An arginine on a helix of the target, a phage tail assembly chaperone from Aeromonas, offers a positive charge amid the site's hydrophobic and polar side chains. The binder is a nanobody, numbered sequentially along its chain, as is the target. All structures and changes in binding here come from computation, and none has been measured.

Target sequence: MNNIDWSQKITPSMRAAEIAKSVRALRDSKLSESGWLVERHRDELEHLTSTALSAEQYVELQAYRQQLRDWPEQPGWPNIEMPSPPDWLALLLK

Starting nanobody: QVQLQESGGGLVQAGGSLRLSCAASGNIFKIIEMGWYRQAPGKEREFVASIFSAGGILYADSVKGRFTISRDNAKNTVYLQMNSLKPEDTAVYYCAVLVYRGTGNPMLPEYWGQGTQVTVSS

Predicted structure:
């Protein structure tokens, strides 16, 4: 009787919880892959050098990253579409 | 589009072991879950085990302690190590993946392999 392992029962809520963790990790990877662009831009500005990203591109990058940070707080998450990067960022990270 | 290539099935005596493999290719960036299902003759397809991209693992009660699922992220390949096999484990084993799409409910596996036969003789 005491041989039942309750930790491995499959319920809809157990699967939903694992999916949510995985969707959050997917969002985190998008923040991680784009973070170096923020660091570089800030370093370039601090050293008064030309920047690889235009000011407009940097604004778009920061807006995208903020959309990613806010995404898990939106109604219906994780069953809502993840924010898309600007086109130039998608090409750059290829 | 995700393509799945299964391997590792066969005939084995009761108490024996087999290792199934499933390699995913194509648009794999949003794979959330890779798992194994099985279908015995005259029965409904049933869940066996799954591994989630964040590392969570779920097993059906009937295989817990005997089967182990694992993933090689570099190869986008999931494995099912099946130990202490019983005749009741005889079935076609299917690899399946769930891709995150942002919408759609329920979140059920979308892509299925063609299946690999596992036969456990007594």
């Amino acid at each position: 009787m005491n041989n039942i392992d309750w930790s491995q029962k499959i319920t809809p809520s157990m699967r939903a919880a694992e999916i949510a963790k995985s969707v959050r990790a997917l969002r985190d990877s998008k923040l991680s892959e784009s973070g170096w662009l923020v660091e570089r831009h800030r370093d370039e500005l601090e050293h008064l050098t030309s920047t690889a990203l235009s000011a407009e591109q940097y604004v778009e990058l920061q807006a995208y990253r903020q959309q990613l940070r806010d995404w898990p707080e939106q109604p219906g998450w994780p069953n809502i579409e993840m924010p898309s990067p600007p086109d130039w960022l998608a090409l750059l990270l290829k | 589009q995700v393509q799945l290539q299964e391997s590792g099935g066969g005939l084995v005596q009761a108490g024996g072991s087999l290792r199934l493999s499933c390699a995913a290719s194509g648009n794999i960036f949003k794979i959330i879950e890779m798992g194994w299902y099985r279908q015995a003759p005259g029965k409904e397809r049933e869940f066996v085990a799954s591994i989630f991209s964040a590392g969570g693992i779920l097993y059906a009660d009937s295989v817990k302690g005997r089967f182990t699922i694992s993933r090689d992220n570099a190869k986008n390949t999931v494995y099912l190590q099946m130990n202490s096999l019983k005749p009741e484990d005889t079935a076609v084993y299917y690899c399946a993946v769930l891709v995150y799409r942002g919408t759609g409910n329920p979140m059920l596996p979308e892509y299925w392999g063609q299946g690999t036969q596992v036969t456990v003789s007594s």

That arginine, R15, forms a salt bridge with the binder's E33. Binder CDR2 lies along the same helix, against target E18, I19, K21 and S22, while Y100 in CDR3 reaches target V23, L26, W71 and the loop around I80. Each trial mutates the reference, the best design so far, which at first is the starting nanobody.

## Trial 1: T103Y

T103Y is predicted to be binding-neutral. This CDR3 threonine only grazes target N79, and tyrosine does the same. The larger ring finds no new surface to cover, and the reference stays as it is.

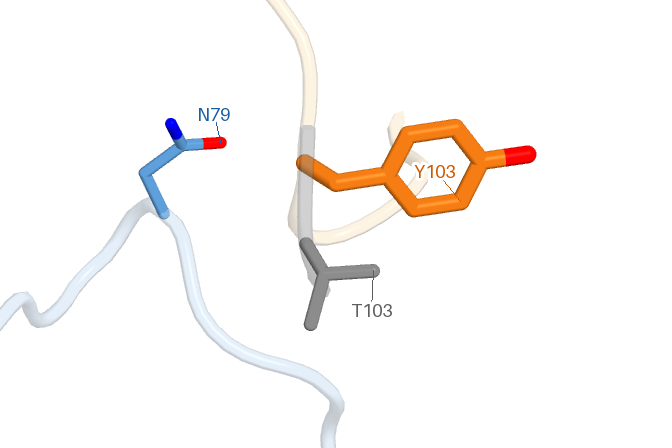
T103Y beside target N79, with the old side chain in gray, the new one in orange and target residues in blue. These views use one predicted model apiece and draw its polar contacts as dashes; the text follows the consensus of the predictions, so the two can differ.

## Trial 2: K30A

Predicted affinity with K30A is essentially unaltered. The CDR1 lysine brushes target L26, whereas alanine makes no lasting contact. Elsewhere, binder M107 picks up target A16. The lysine seems to contribute little, but removing it brings no benefit, so it stays.

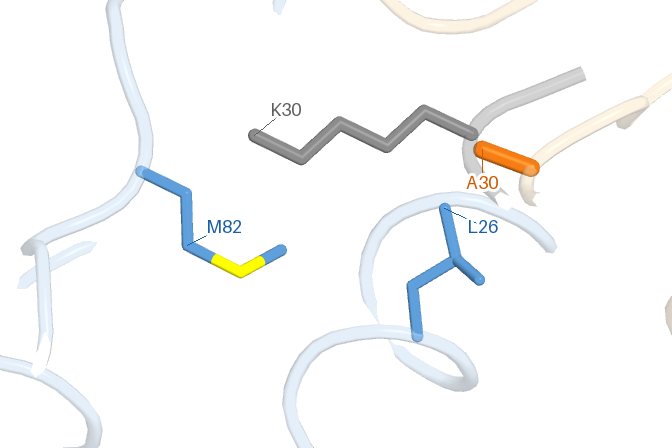
K30A with target L26 and M82.

## Trial 3: E33Q/A54Q/L108Q

With E33Q/A54Q/L108Q, the binder is modelled to grip the target less well. Neutral Q33 in CDR1 loses the salt bridge to target R15, and binder F52 also leaves that arginine. In CDR2, Q54 rests against target K21 and A25, giving up alanine's packing and backbone hydrogen bond at S22. Q108 in CDR3 remains marginal. The lost charge pair is a plausible cause, but this trial cannot separate the mutations, and none is kept.

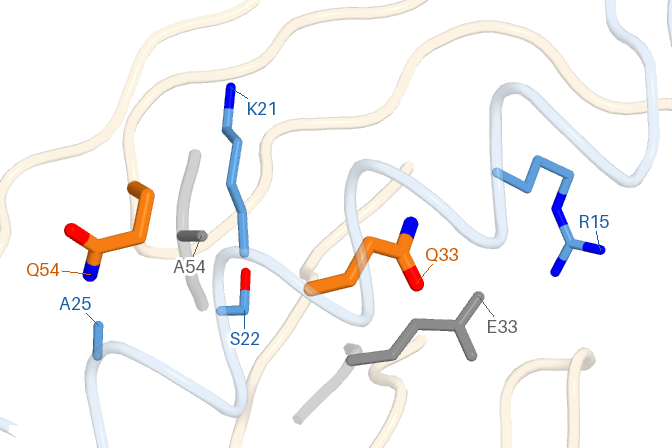
A54Q and E33Q with target R15, K21, S22 and A25.

## Trial 4: E33D

The predicted change in binding for E33D is a large decrease. Aspartate keeps the negative charge but is one carbon shorter, and the variant cannot be placed reliably on the target, so its contacts are unknown. A reasonable inference is that pairing with target R15 takes glutamate's reach as well as its charge. E33 stays.

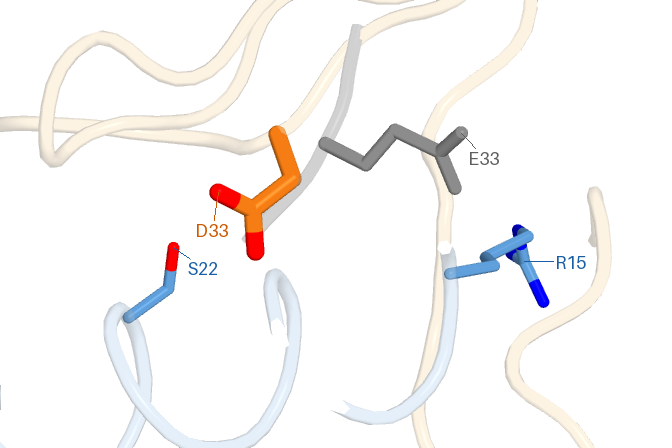
E33D, laid onto the reference's pose, with target R15 and S22.

## Trial 5: G56D

With G56D, the binder is expected to bind more tightly. Glycine in CDR2 scarcely reaches target E18. Aspartate lies against E18 and K21 and forms a salt bridge with the lysine, which appears to outweigh the nearby negative charge of E18.

Elsewhere, binder F47 gains a backbone hydrogen bond with target D5, and binder M107 and L108 meet target A16 and W6, respectively, although binder F52 loses R15. This design becomes the reference.

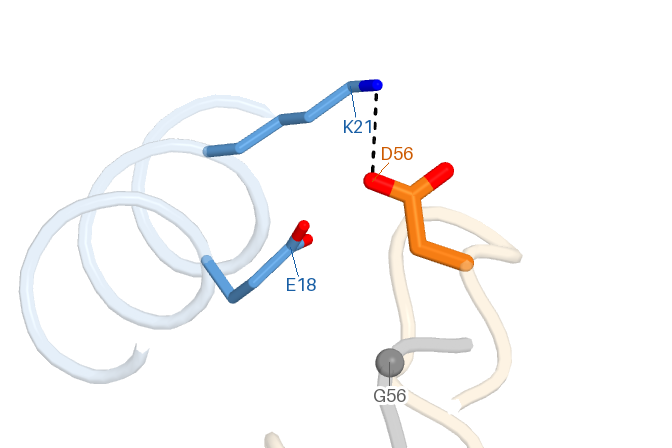
G56D with target E18 and K21.

## Trial 6: S53A/L58K/L108I

Think of S53A/L58K/L108I as a predicted upgrade to binding. In CDR2, A53 gives up serine's side-chain hydrogen bond to target S22, keeps the backbone one, and nestles against S22 and L26. L58 had only skimmed target M14, while K58 forms a salt bridge with E18. In CDR3, position 108 trades target W6 for M1. Binder I32 loses contact with S22.

The new charge pair is a tempting explanation, but no single mutation can take the credit. All three enter the reference.

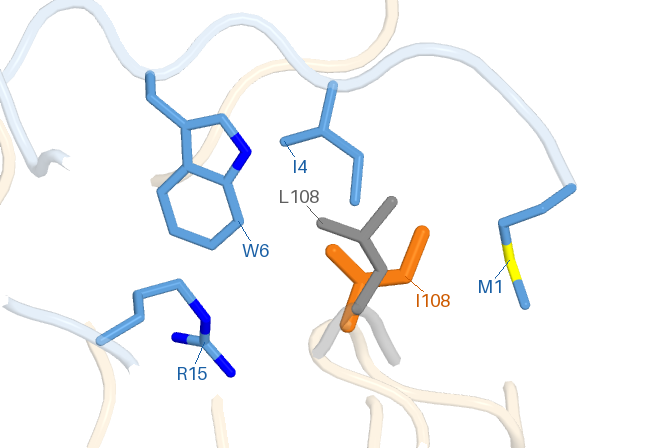
L108I with target M1, I4, W6 and R15.

## Trial 7: Y100I

Y100I is neither a gain nor a loss for predicted binding. Isoleucine keeps tyrosine's contacts with target V23 and W71 and adds L26, but loses the hydrogen bonds to the backbone of P78 and I80. Among other shifts, binder K30 pairs with target E81, and binder N105 loses its hydrogen bond to N79. Hydrophobic contact may be what matters most here, or the changes may cancel. Y100 stays.

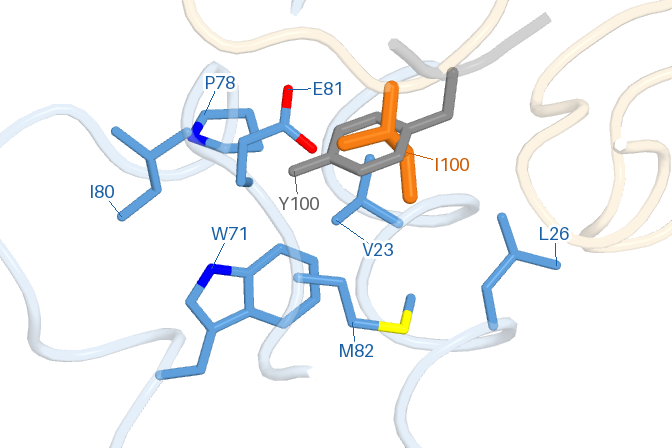
Y100I with target V23, L26, W71, P78 and I80.

## Trial 8: E110D

Predicted affinity improves with E110D. Neither glutamate nor aspartate at this CDR3 position makes a persistent contact with the target, so the contacts do not explain the gain. An effect on the loop's shape is possible but unproven. D110 joins the reference.

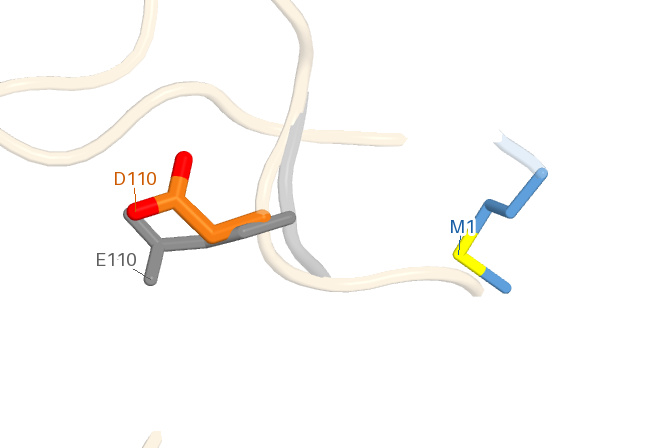
E110D with target M1.

## Trial 9: P106F

With P106F, the binder's computed grip on the target weakens. Phenylalanine in CDR3 presses against target I19, which proline only brushed. However, binder M107 loses its own contact with I19, and binder N105 loses its hydrogen bond to N79. The ring may displace a useful neighbor, or the loop may miss proline's rigidity. P106 stays.

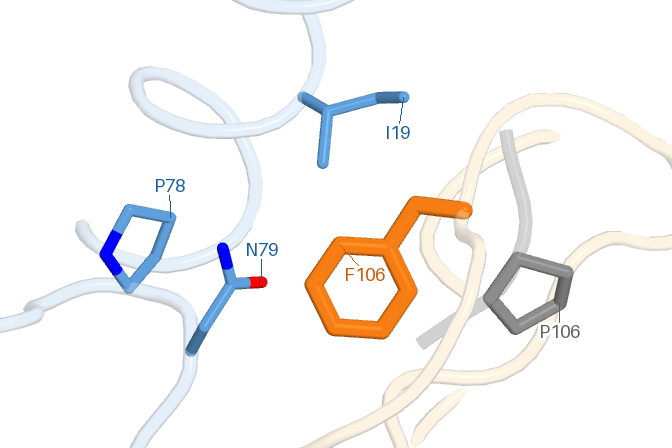
P106F with target I19, P78 and N79.

## Trial 10: D56S/K58F/P106F

For D56S/K58F/P106F, the predicted change in binding is a decrease. CDR2 loses its salt bridges to target K21 and E18. Instead, S56 hydrogen-bonds to E18, and F58 lies against M14 and E18. F106 contacts target I19 and makes a backbone hydrogen bond to R15, while binder M107 loses its equivalent bond. P106F is unfavorable alone, but the shares of the other mutations are unresolved. The reference is unchanged.

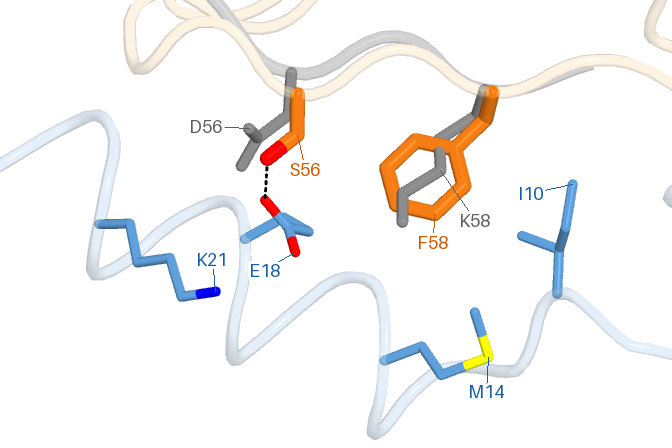
K58F and D56S with target I10, M14, E18 and K21.

## Trial 11: D56S

With D56S alone, the binder is expected to bind much less tightly. Serine replaces the like-charge encounter with target E18 by a hydrogen bond, which looks attractive, but it abandons K21. Binder F47 also loses its hold on target D5 and W6.

Together with G56D, this suggests that the salt bridge to K21 is worth more than relief from repulsion. The contacts do not make clear why the preceding combination suffers less. D56 stays.

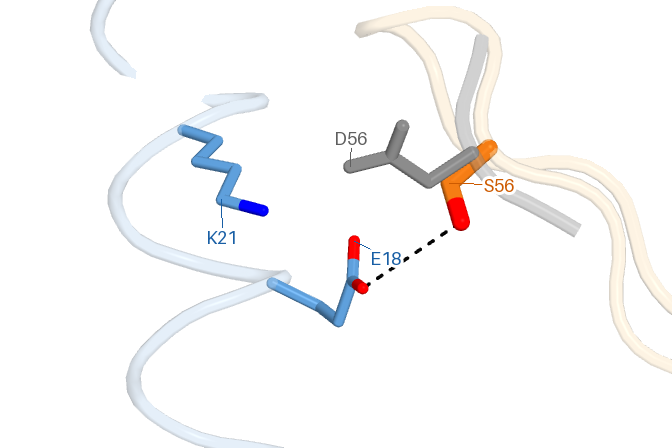
D56S with target E18 and K21.

## Trial 12: M107P

M107P is a large predicted downgrade to binding. This CDR3 methionine spreads over target R15, A16 and I19. Proline keeps the backbone hydrogen bond to R15 but none of that packing, and binder I32, F47 and N105 lose contacts too. The long, flexible side chain probably covers helix surface that proline cannot reach, though proline may also distort the loop. M107 stays.

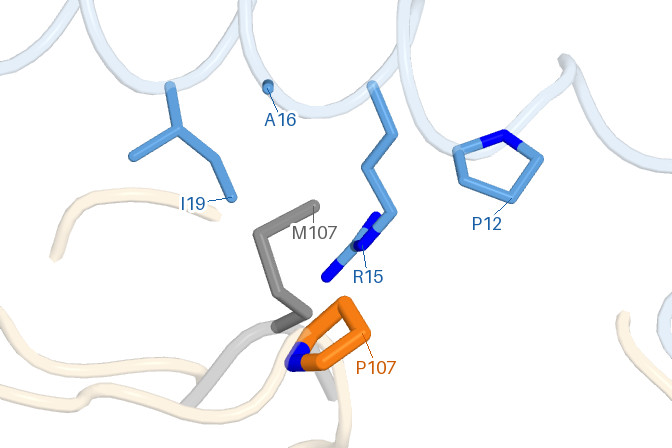
M107P with target P12, R15, A16 and I19.

## Trial 13: D56S/K58F/P109Y

D56S/K58F/P109Y is a loss for predicted binding. S56 and F58 again give up the CDR2 salt bridges, with serine hydrogen-bonding to target E18 and phenylalanine covering I10, M14 and E18. In CDR3, Y109 loses proline's faint contact with target I4. The binder shifts position, gaining CDR1 contacts while its framework Y37 leaves target I4 and W6. D56S is harmful alone, but the effect of P109Y is not isolated. None is kept.

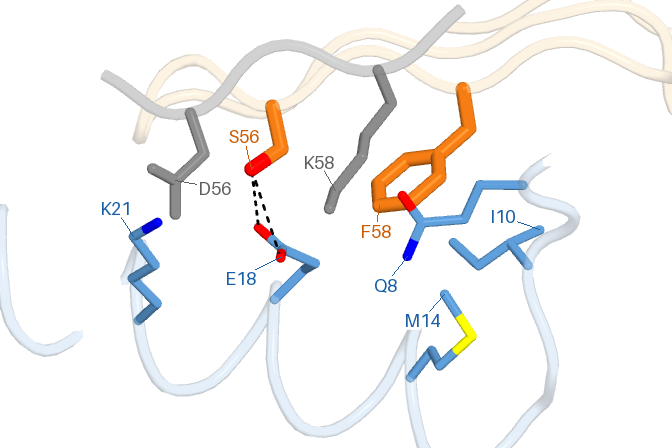
K58F and D56S with target Q8, I10, M14, E18 and K21.

## Trial 14: K58F

Predicted affinity with K58F is about the same. Phenylalanine still rests on target E18 but cannot form a salt bridge. Binder G102 loses its backbone bond with target I80, while binder N105 gains one to the backbone of P78. The charge at position 58 thus seems dispensable when another large side chain covers E18, which cautions against crediting that salt bridge for the gain in trial 6. K58 stays.

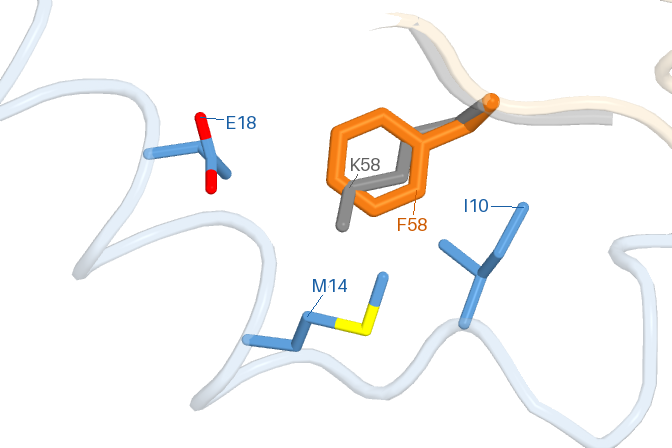
K58F with target I10, M14 and E18.

## Trial 15: I31A

With I31A, the binder is modelled to hold the target less firmly. Both side chains at this CDR1 position merely graze target L26, so direct contact does not explain the loss. Binder F47 and G102 lose their backbone bonds with target D5 and I80, hinting that isoleucine helps the binder keep its shape. I31 stays.

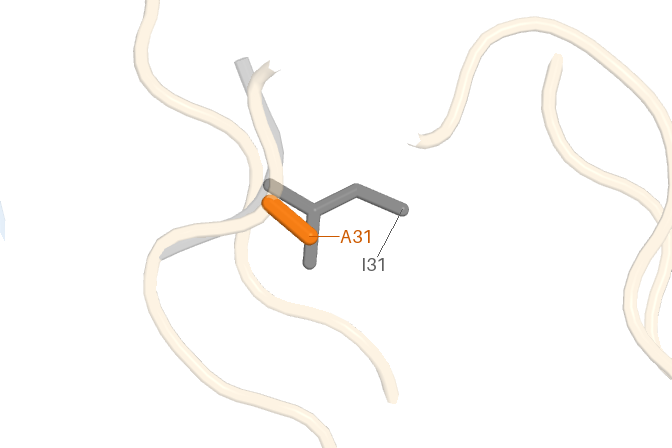
I31A, with no target residue close enough to be drawn.

## Trial 16: G102D

The computed effect of G102D is a decrease in binding. Glycine in CDR3 forms a backbone-to-backbone hydrogen bond with target I80. Aspartate touches I80 without that bond and brings a negative charge near target E81. Binder M107 also moves its backbone bond from target R15 to W6.

Unlike D56, this aspartate gains no salt bridge to offset the repulsion. Since K58F loses the I80 bond at no evident cost, charge or loop strain is the likelier cause. G102 stays.

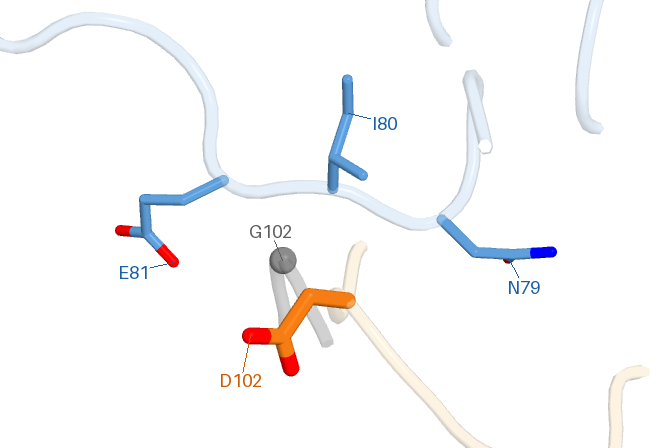
G102D with target N79, I80 and E81.

## Trial 17: F52W

With F52W, the binder is expected to bind less tightly. The CDR2 phenylalanine contacts target E18, and tryptophan extends to R15 and I19 as well. Yet binder I32 slides from target V23 to S22 and L26, and binder F47 and N105 lose their hydrogen bonds to D5 and N79. The larger ring may disturb the surrounding fit more than its extra contact repays. F52 stays.

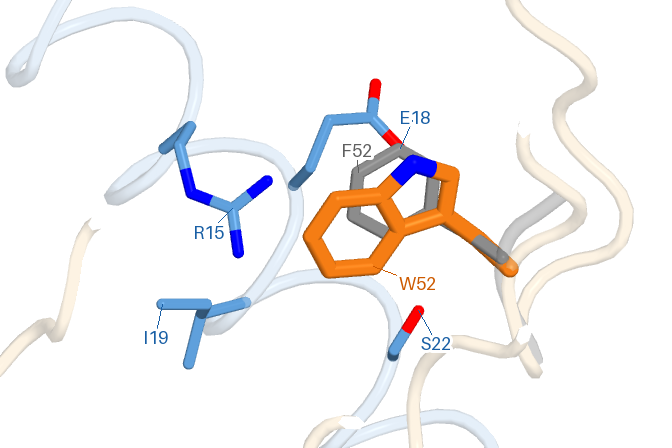
F52W with target R15, E18, I19 and S22.

## Trial 18: D56H

D56H counts as a large downgrade to predicted binding. Histidine lies against target E18 but loses the salt bridge and packing with K21. The binder shifts, and its Y37 leaves target I4 and W6. Like glycine and serine, histidine lacks a negative charge for K21, which plausibly explains why aspartate outperforms them all. D56 stays.

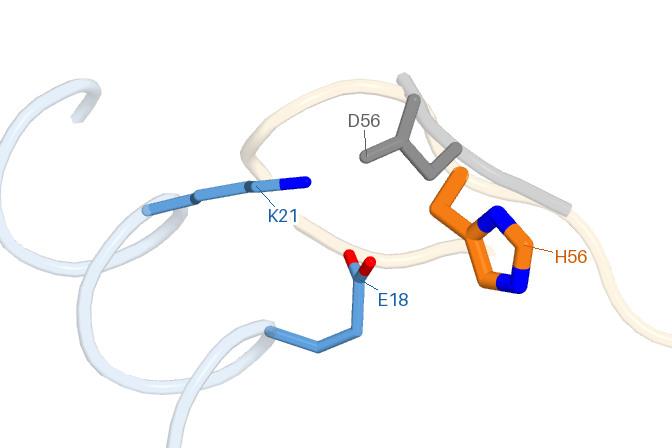
D56H with target E18 and K21.

## What this target wants

The best design carries S53A/G56D/L58K/L108I/E110D. It is predicted to bind far better than the starting nanobody, and its interface is modelled with confidence.

Final sequence: QVQLQESGGGLVQAGGSLRLSCAASGNIFKIIEMGWYRQAPGKEREFVASIFAAGDIKYADSVKGRFTISRDNAKNTVYLQMNSLKPEDTAVYYCAVLVYRGTGNPMIPDYWGQGTQVTVSS

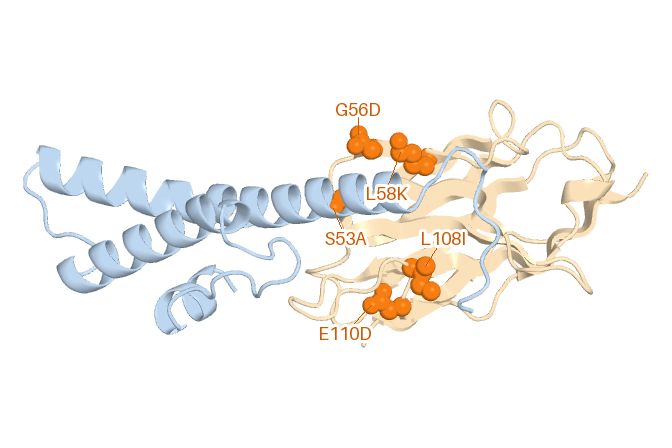
The final complex, with the target in pale blue, the binder in pale orange and side chains that differ from the start as orange spheres.

The predictions favor acidic partners for the target helix's positive charges: glutamate at binder position 33 for R15, and aspartate at 56 for K21. They also favor methionine at 107 across target R15, A16 and I19, and phenylalanine over tryptophan at 52. Position 100 accepts tyrosine or isoleucine against target V23 and W71, and position 58 accepts lysine or phenylalanine against E18. Binder Y37, F47 and W112 cover the target's N-terminal loop, though their importance is untested.

The predictions argue against shortening E33, removing the charge of D56, placing an acid at 102 near target E81, or replacing P106 with phenylalanine or M107 with proline. They also favor I31 and D110, which hardly meet the target, if at all. Extra contact at one residue is a poor guide here, so judge each mutation by what happens across the whole interface.